Designing a nanobody against a SUI1 domain-containing protein

The target is a SUI1 domain-containing protein from unclassified Gammaproteobacteria.

Target sequence: MAVYSTDLGRLCPDCHQPKADCVCGTQIKRIASDGVVRVHREIKGRSGKPVSIIRGLTLTPPALKQLCQRLKKSCGVGGSLNGSEILIQGDQREKILTILANEGIHALKGGG

Starting nanobody, numbered sequentially along the chain: QVQLQESGGGLVQAGDSLRLSCAASGRTSIIKTTGWFRQAPGKEREFVAGIVHKTGWTHYADFVKGRFTISRDNVKNTVYLQMNSLKPEDTAVYYCAASTGGVLSEDESEFKYWGQGTQVTVSS

Predicted complex (target, then binder):
Amino acid sequence: MAVYSTDLGRLCPDCHQPKADCVCGTQIKRIASDGVVRVHREIKGRSGKPVSIIRGLTLTPPALKQLCQRLKKSCGVGGSLNGSEILIQGDQREKILTILANEGIHALKGGG
Amino acid sequence: QVQLQESGGGLVQAGDSLRLSCAASGRTSIIKTTGWFRQAPGKEREFVAGIVHKTGWTHYADFVKGRFTISRDNVKNTVYLQMNSLKPEDTAVYYCAASTGGVLSEDESEFKYWGQGTQVTVSS
Repeated sequence: MAVYSTDLGRLCPDCHQPKADCVCGTQIKRIASDGVVRVHREIKGRSGKPVSIIRGLTLTPPALKQLCQRLKKSCGVGGSLNGSEILIQGDQREKILTILANEGIHALKGGG
Repeated sequence: QVQLQESGGGLVQAGDSLRLSCAASGRTSIIKTTGWFRQAPGKEREFVAGIVHKTGWTHYADFVKGRFTISRDNVKNTVYLQMNSLKPEDTAVYYCAASTGGVLSEDESEFKYWGQGTQVTVSS
């Protein structure tokens, strides 16, 4: 009548949770939209300083907030979340696109 | 440095298929993305499809609507454009272009290396 599983149970190779509790789909789940994500560079309205703006994201609000925090930390700069758009200070487009790709979010280098 | 050579163009009828090839030679290891562009007479050159070499991610212009497929053979350093269900509106010179940046763009100014183009003509 033991209900506990063996400590050697198989784990999801991606999220390291037991197979029954795997949440990898939840991490990648997006709000239904086929829009293309783009990372733009803008200077307009700033003191001549570039910013990188991520548009077209269809993530849930908690996922957007976590992504924004990760981008700020990884790029070592300030940033903000405005609706579904993420602003990162500086021209960080290459680095942002690399980070997005590692999280399964493919995006284009937008015009700037 | 890097040379690109397109092939596979020609005259076909509406509804036919063609497969374009873009063979890269020279310092091919610096190429990180490849795109196909096209230019019809009297029109501006426009993006058709692109592929990121590292990840295999692909992106298509809206007018493609699932008719074209871009793919890459890493061993042969060749990028393909499979064009199905061709329409007279697809008549154009098709150009292969390559970028050393690791991110894909639809903007032709982001592509440093260009082939000479191959003509595709689709008769009604």

All structures and binding outcomes here are computed, and none comes from an experiment.

Q: How do G102N and S105N, in the nanobody's CDR3, affect the starting design?

A: The design is expected to be a much weaker binder, so the start remains the reference. Originally, G102 grazes target E94, and S105 hydrogen-bonds to the backbone of target K109. The variant has no reliable pose, and either change could be responsible.

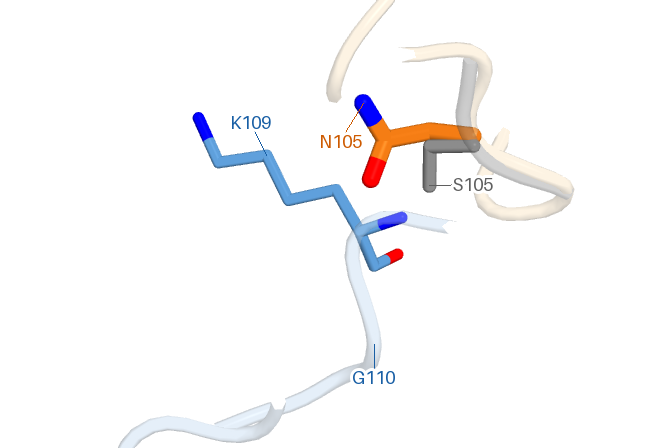
S105N on the earlier pose near target K109 and G110, with the old side chain gray, the new one orange and target residues blue. These views use one predicted model apiece and draw its polar contacts as dashes; only those that persist from model to model count as bonds in the text.

Q: What happens with T55I in CDR2 and L104A in CDR3?

A: A much weaker binder is predicted, and neither change is kept. In the reference, T55 brushes target H106, while L104 rests against target L108 and forms a backbone-to-backbone hydrogen bond with K109. Alanine may leave that bond poorly supported, but the new complex is too uncertain to tell.

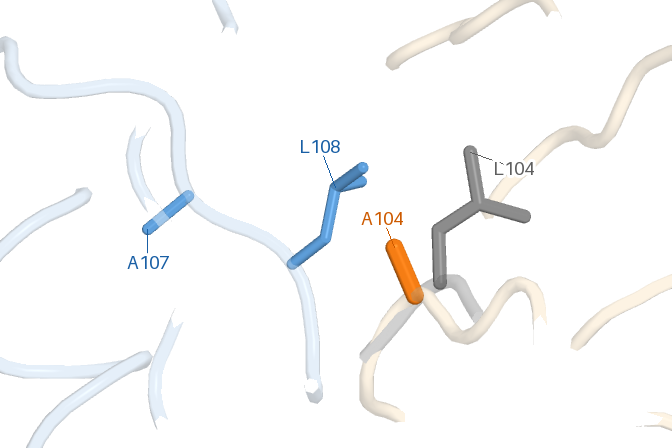
L104A beside target A107 and L108.

Q: What about K32D in CDR1 with K54I in CDR2?

A: This design is expected to bind much more weakly and is dropped. Neither lysine touches the target consistently, so contacts do not explain why the variant lacks a dependable pose.

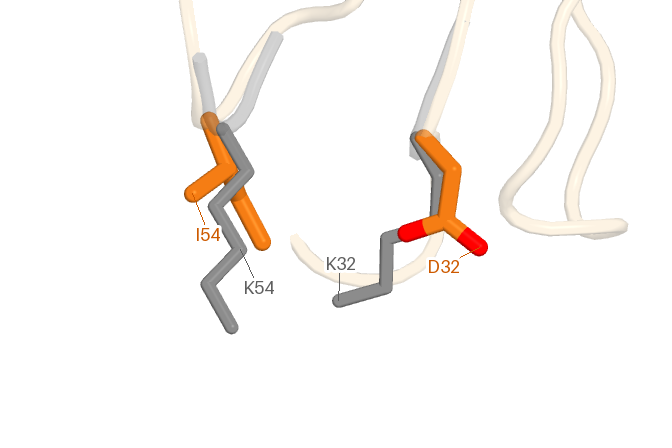
K54I and K32D on the earlier pose, with no target residue close enough to draw.

Q: How does CDR3 respond to G102I and L104V?

A: The prediction is a much weaker binder, leaving the reference unchanged. Isoleucine adds bulk where glycine skims target E94, and valine shortens the side chain lying against target L108. Both branch close to the backbone and might constrain the loop, though no trustworthy pose emerges.

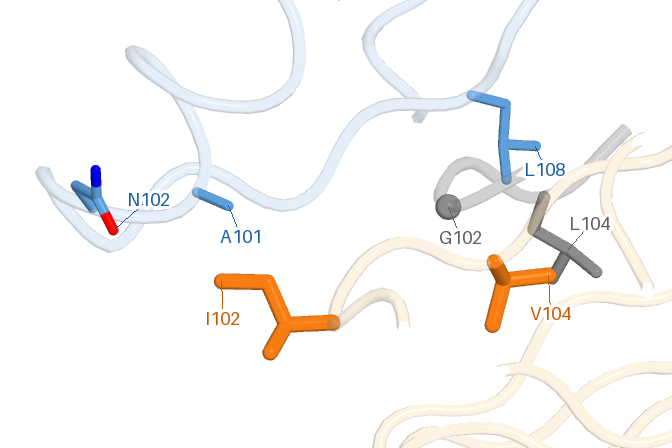
L104V and G102I with target A101, N102 and L108.

Q: What if L104V is paired with G102L?

A: This too is expected to be a much weaker binder and is discarded. Its placement is again unresolved. Losing leucine's contact with target L108 is a plausible shared cause, but both designs also put a hydrophobic side chain at binder position 102.

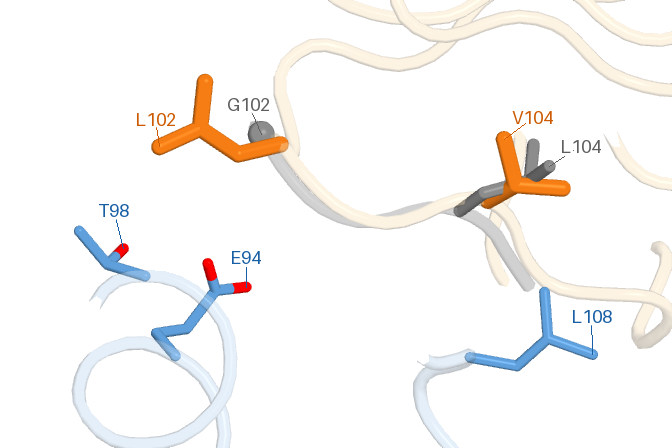
L104V and G102L on the earlier pose, near target E94, T98 and L108.

Q: What comes of K54R in CDR2 and V103W in CDR3?

A: The design is expected to be a stronger binder and becomes the reference. V103 touches target L97 and K109, whereas W103 lies across the helical residues L97, T98 and A101 and hydrogen-bonds to E94. Tryptophan's broad ring and NH donor seem suited to this partly polar surface. R54, like the lysine, makes no lasting contact, though its contribution cannot be separated.

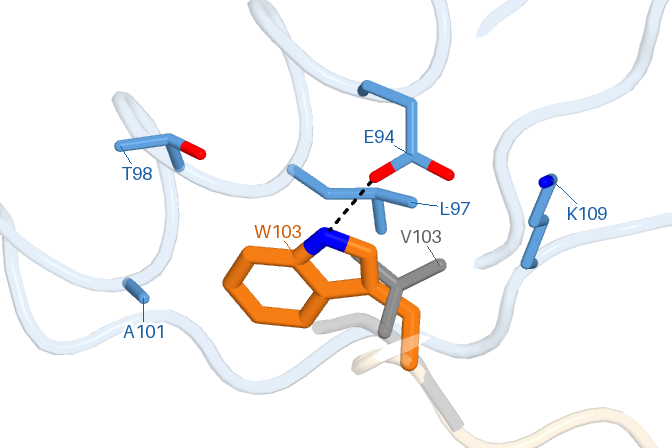
V103W among target E94, L97, T98, A101 and K109.

Q: How do L104I and S105Y fare in CDR3?

A: A much weaker binder is expected, so both are left behind. They alter the stretch that holds target K109, through the backbone of L104 and a hydrogen bond from S105. With no credible new pose, disruption of that stretch is only an inference.

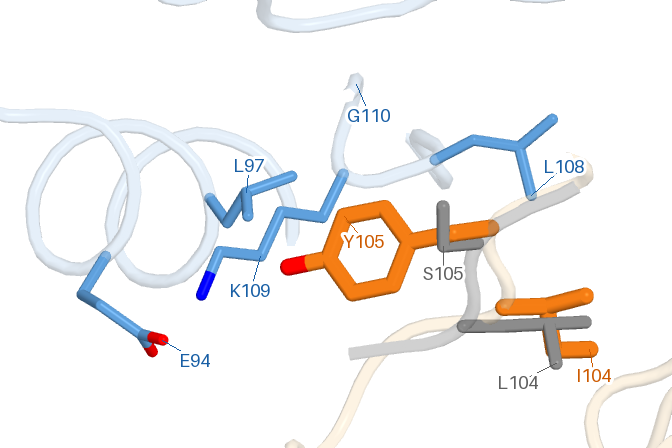
S105Y and L104I on the earlier pose, with target E94, L97, L108, K109 and G110.

Q: What is the effect of G101V and G102N in CDR3?

A: The resulting design is predicted to be a stronger binder and takes over as the reference. Neither glycine has a steady contact. V101 has none either, but binder N102 lightly touches target T98, A101 and N102.

The pose shifts. Binder T55 settles against target H106, and binder E110 nears the like-charged target E94. W103 now leans on E94, giving up its hydrogen bond there and its contacts with T98 and A101. Replacing flexible glycines may steady the loop. G102N also appears in the much weaker first design, so its effect may depend on the accompanying changes.

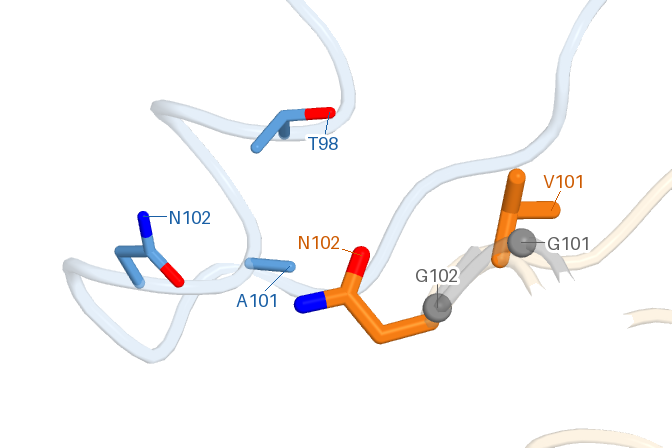
G102N and G101V near target T98, A101 and N102, with the old binder laid onto the new pose.

Q: What follows from G56D in CDR2 and E110D in CDR3?

A: A stronger binder is expected, and this is the new reference. Binder position 56 has no regular contact before or after. D110, like the longer glutamate, lies against target K109, forms a salt bridge with it and stays near E94. Elsewhere, W103 gains a hydrogen bond to target T98, and H59 loses touch with target V36. The new bond may help, but neither change can be credited alone.

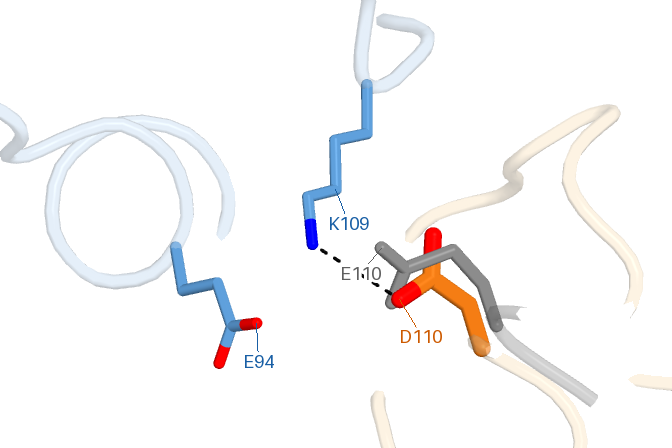
E110D with target E94 and K109.

Q: What do L104W and E106I do in CDR3?

A: They give what is expected to be a much weaker binder, and the reference stands. L104 supplies the backbone bond to target K109, while E106 only grazes target L108. The variant cannot be placed reliably. Smaller, similar and larger replacements for L104 have all accompanied predicted losses, suggesting a need for leucine's shape, although none is tested alone.

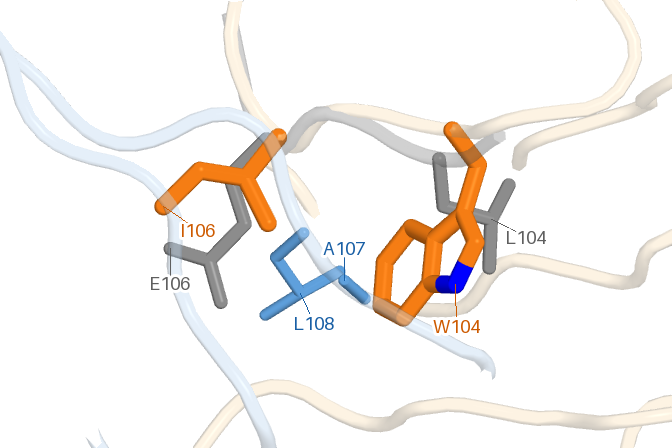
L104W and E106I on the earlier pose, beside target A107 and L108.

Q: How does the design fare with W57I in CDR2 and N102S in CDR3?

A: Predicted binding is much weaker, and the pair is not retained. In the reference, W57 covers target H106 and L108, while binder N102 meets target A101 and hydrogen-bonds to target N102. The smaller replacements may fall short of those partners, but the model gives no firm pose.

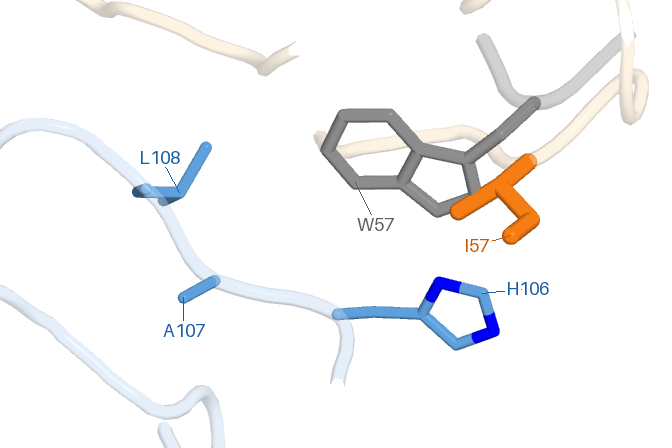
W57I near target H106, A107 and L108.

Q: What happens when CDR3 takes W103Y and D110Y?

A: The design is expected to be a much weaker binder and is set aside. W103 spans target E94, L97, T98 and K109, with a hydrogen bond to T98, whereas Y103 keeps only L97. Y110 still touches K109 but trades the salt bridge for a hydrogen bond. Binder N102 also loses contact with target A101. Reduced helix coverage and the missing charge pair probably both matter.

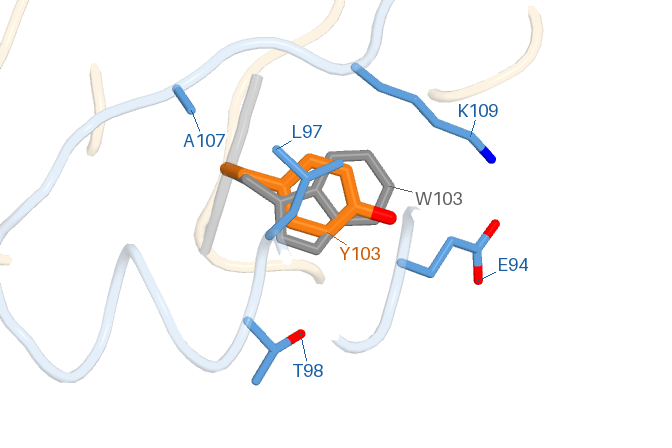
W103Y with target E94, L97, T98, A107 and K109.

Q: What about T55S and H59L, both in CDR2?

A: A weaker binder is predicted, so the reference holds. T55 rests against target H106 and hydrogen-bonds to it, while S55 only brushes it, perhaps for lack of threonine's methyl group. L59 preserves histidine's contact with target L108. Binder E106 gains a contact with L108, but W57 loses its own.

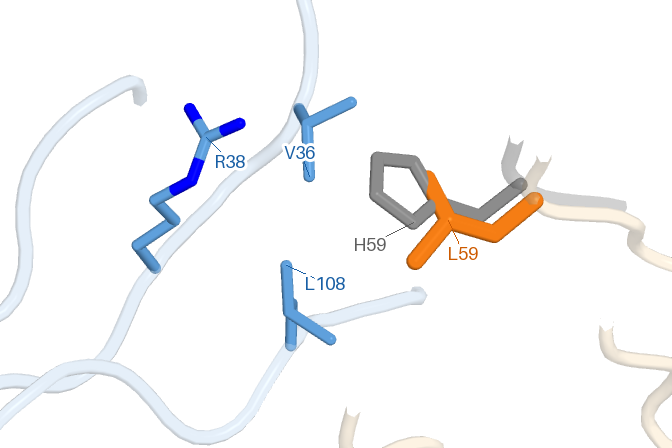
H59L near target V36, R38 and L108.

Q: What if N102G and W103V restore the starting residues in CDR3?

A: The result is expected to be a much weaker binder and is not carried forward. G102 loses asparagine's contacts with target A101 and N102, and V103 retains only L97. In exchange, binder V101 reaches target E94, L104 meets L108, E106 forms a salt bridge with R38, and D110 moves away from E94. These apparently cannot make up for the looser hold on the helix.

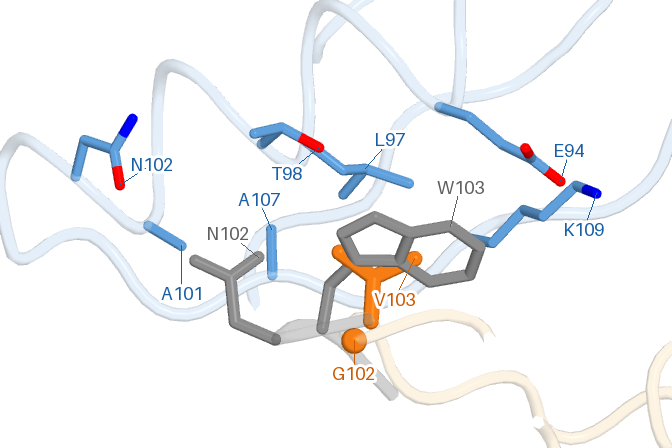
W103V and N102G with target E94, L97, T98, A101, N102, A107 and K109.

Q: How do H59V in CDR2 and D110Y in CDR3 compare with the reference?

A: They are expected to make a much weaker binder, and both are dropped. The pose shifts, V59 scarcely reaches target L108, which histidine lies against, and W57 loses L108. Y110 again replaces the salt bridge to target K109 with a hydrogen bond. It also ends the like-charge encounter with E94, yet both D110Y designs fare poorly, suggesting that the salt bridge matters more.

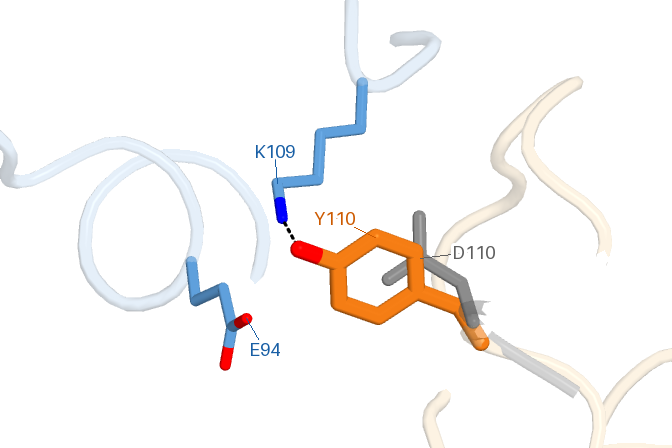
D110Y beside target E94 and K109.

Q: What results from R54E in CDR2 and N102Y in CDR3?

A: Binding is predicted to be weaker, and the reference stays. In this reference, R54 hydrogen-bonds to the backbone of target A101, whereas glutamate, which cannot donate that bond, makes no stable contact. Y102 only skims A101 and lacks the bond to target N102. W103 also loses its bond to target T98, so the thinner hydrogen bonding along the helix is a likely cause.

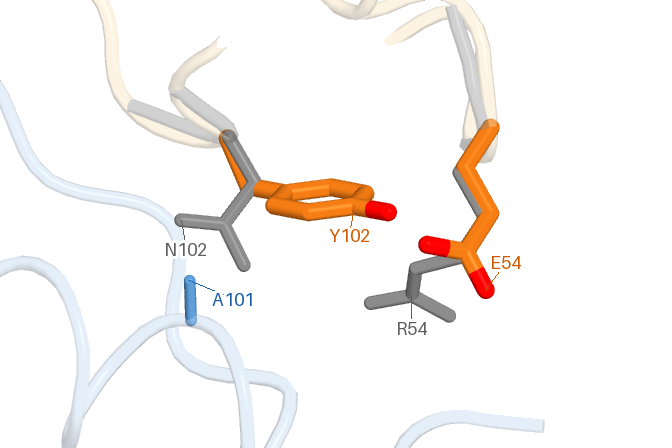
N102Y and R54E near target A101, with the old binder laid onto the new pose.

The best design overall carries K54R, G56D, G101V, G102N, V103W and E110D. It is expected to be a much stronger binder than the start, and its interface is modelled with confidence.

Final sequence: QVQLQESGGGLVQAGDSLRLSCAASGRTSIIKTTGWFRQAPGKEREFVAGIVHRTDWTHYADFVKGRFTISRDNVKNTVYLQMNSLKPEDTAVYYCAASTVNWLSEDESDFKYWGQGTQVTVSS

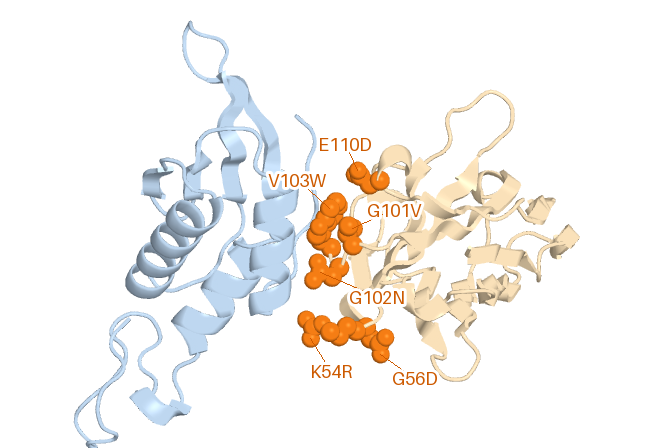
The final complex, with the target pale blue, the binder pale orange and side chains that differ from the start as orange spheres.

The predictions favor a binder that holds both the target's helix around E94 to N102 and its loop from H106 to K109. At the helix, they favor a broad aromatic, binder W103, covering E94, L97 and T98, along with hydrogen-bonding side chains: R54 for the backbone of A101 and binder N102 for target N102.

At the loop, they favor binder T55 bonding to H106, W57 covering H106 and L108, and H59 against L108. Target K109 is best met by the backbone of L104 and a short acidic side chain, D110.

Since changes come in pairs, individual preferences remain inferences. The predictions argue against replacing L104, shrinking binder residues 55, 57, 59 or 103, reversing the charge at 54, or exchanging the acid at 110 for tyrosine.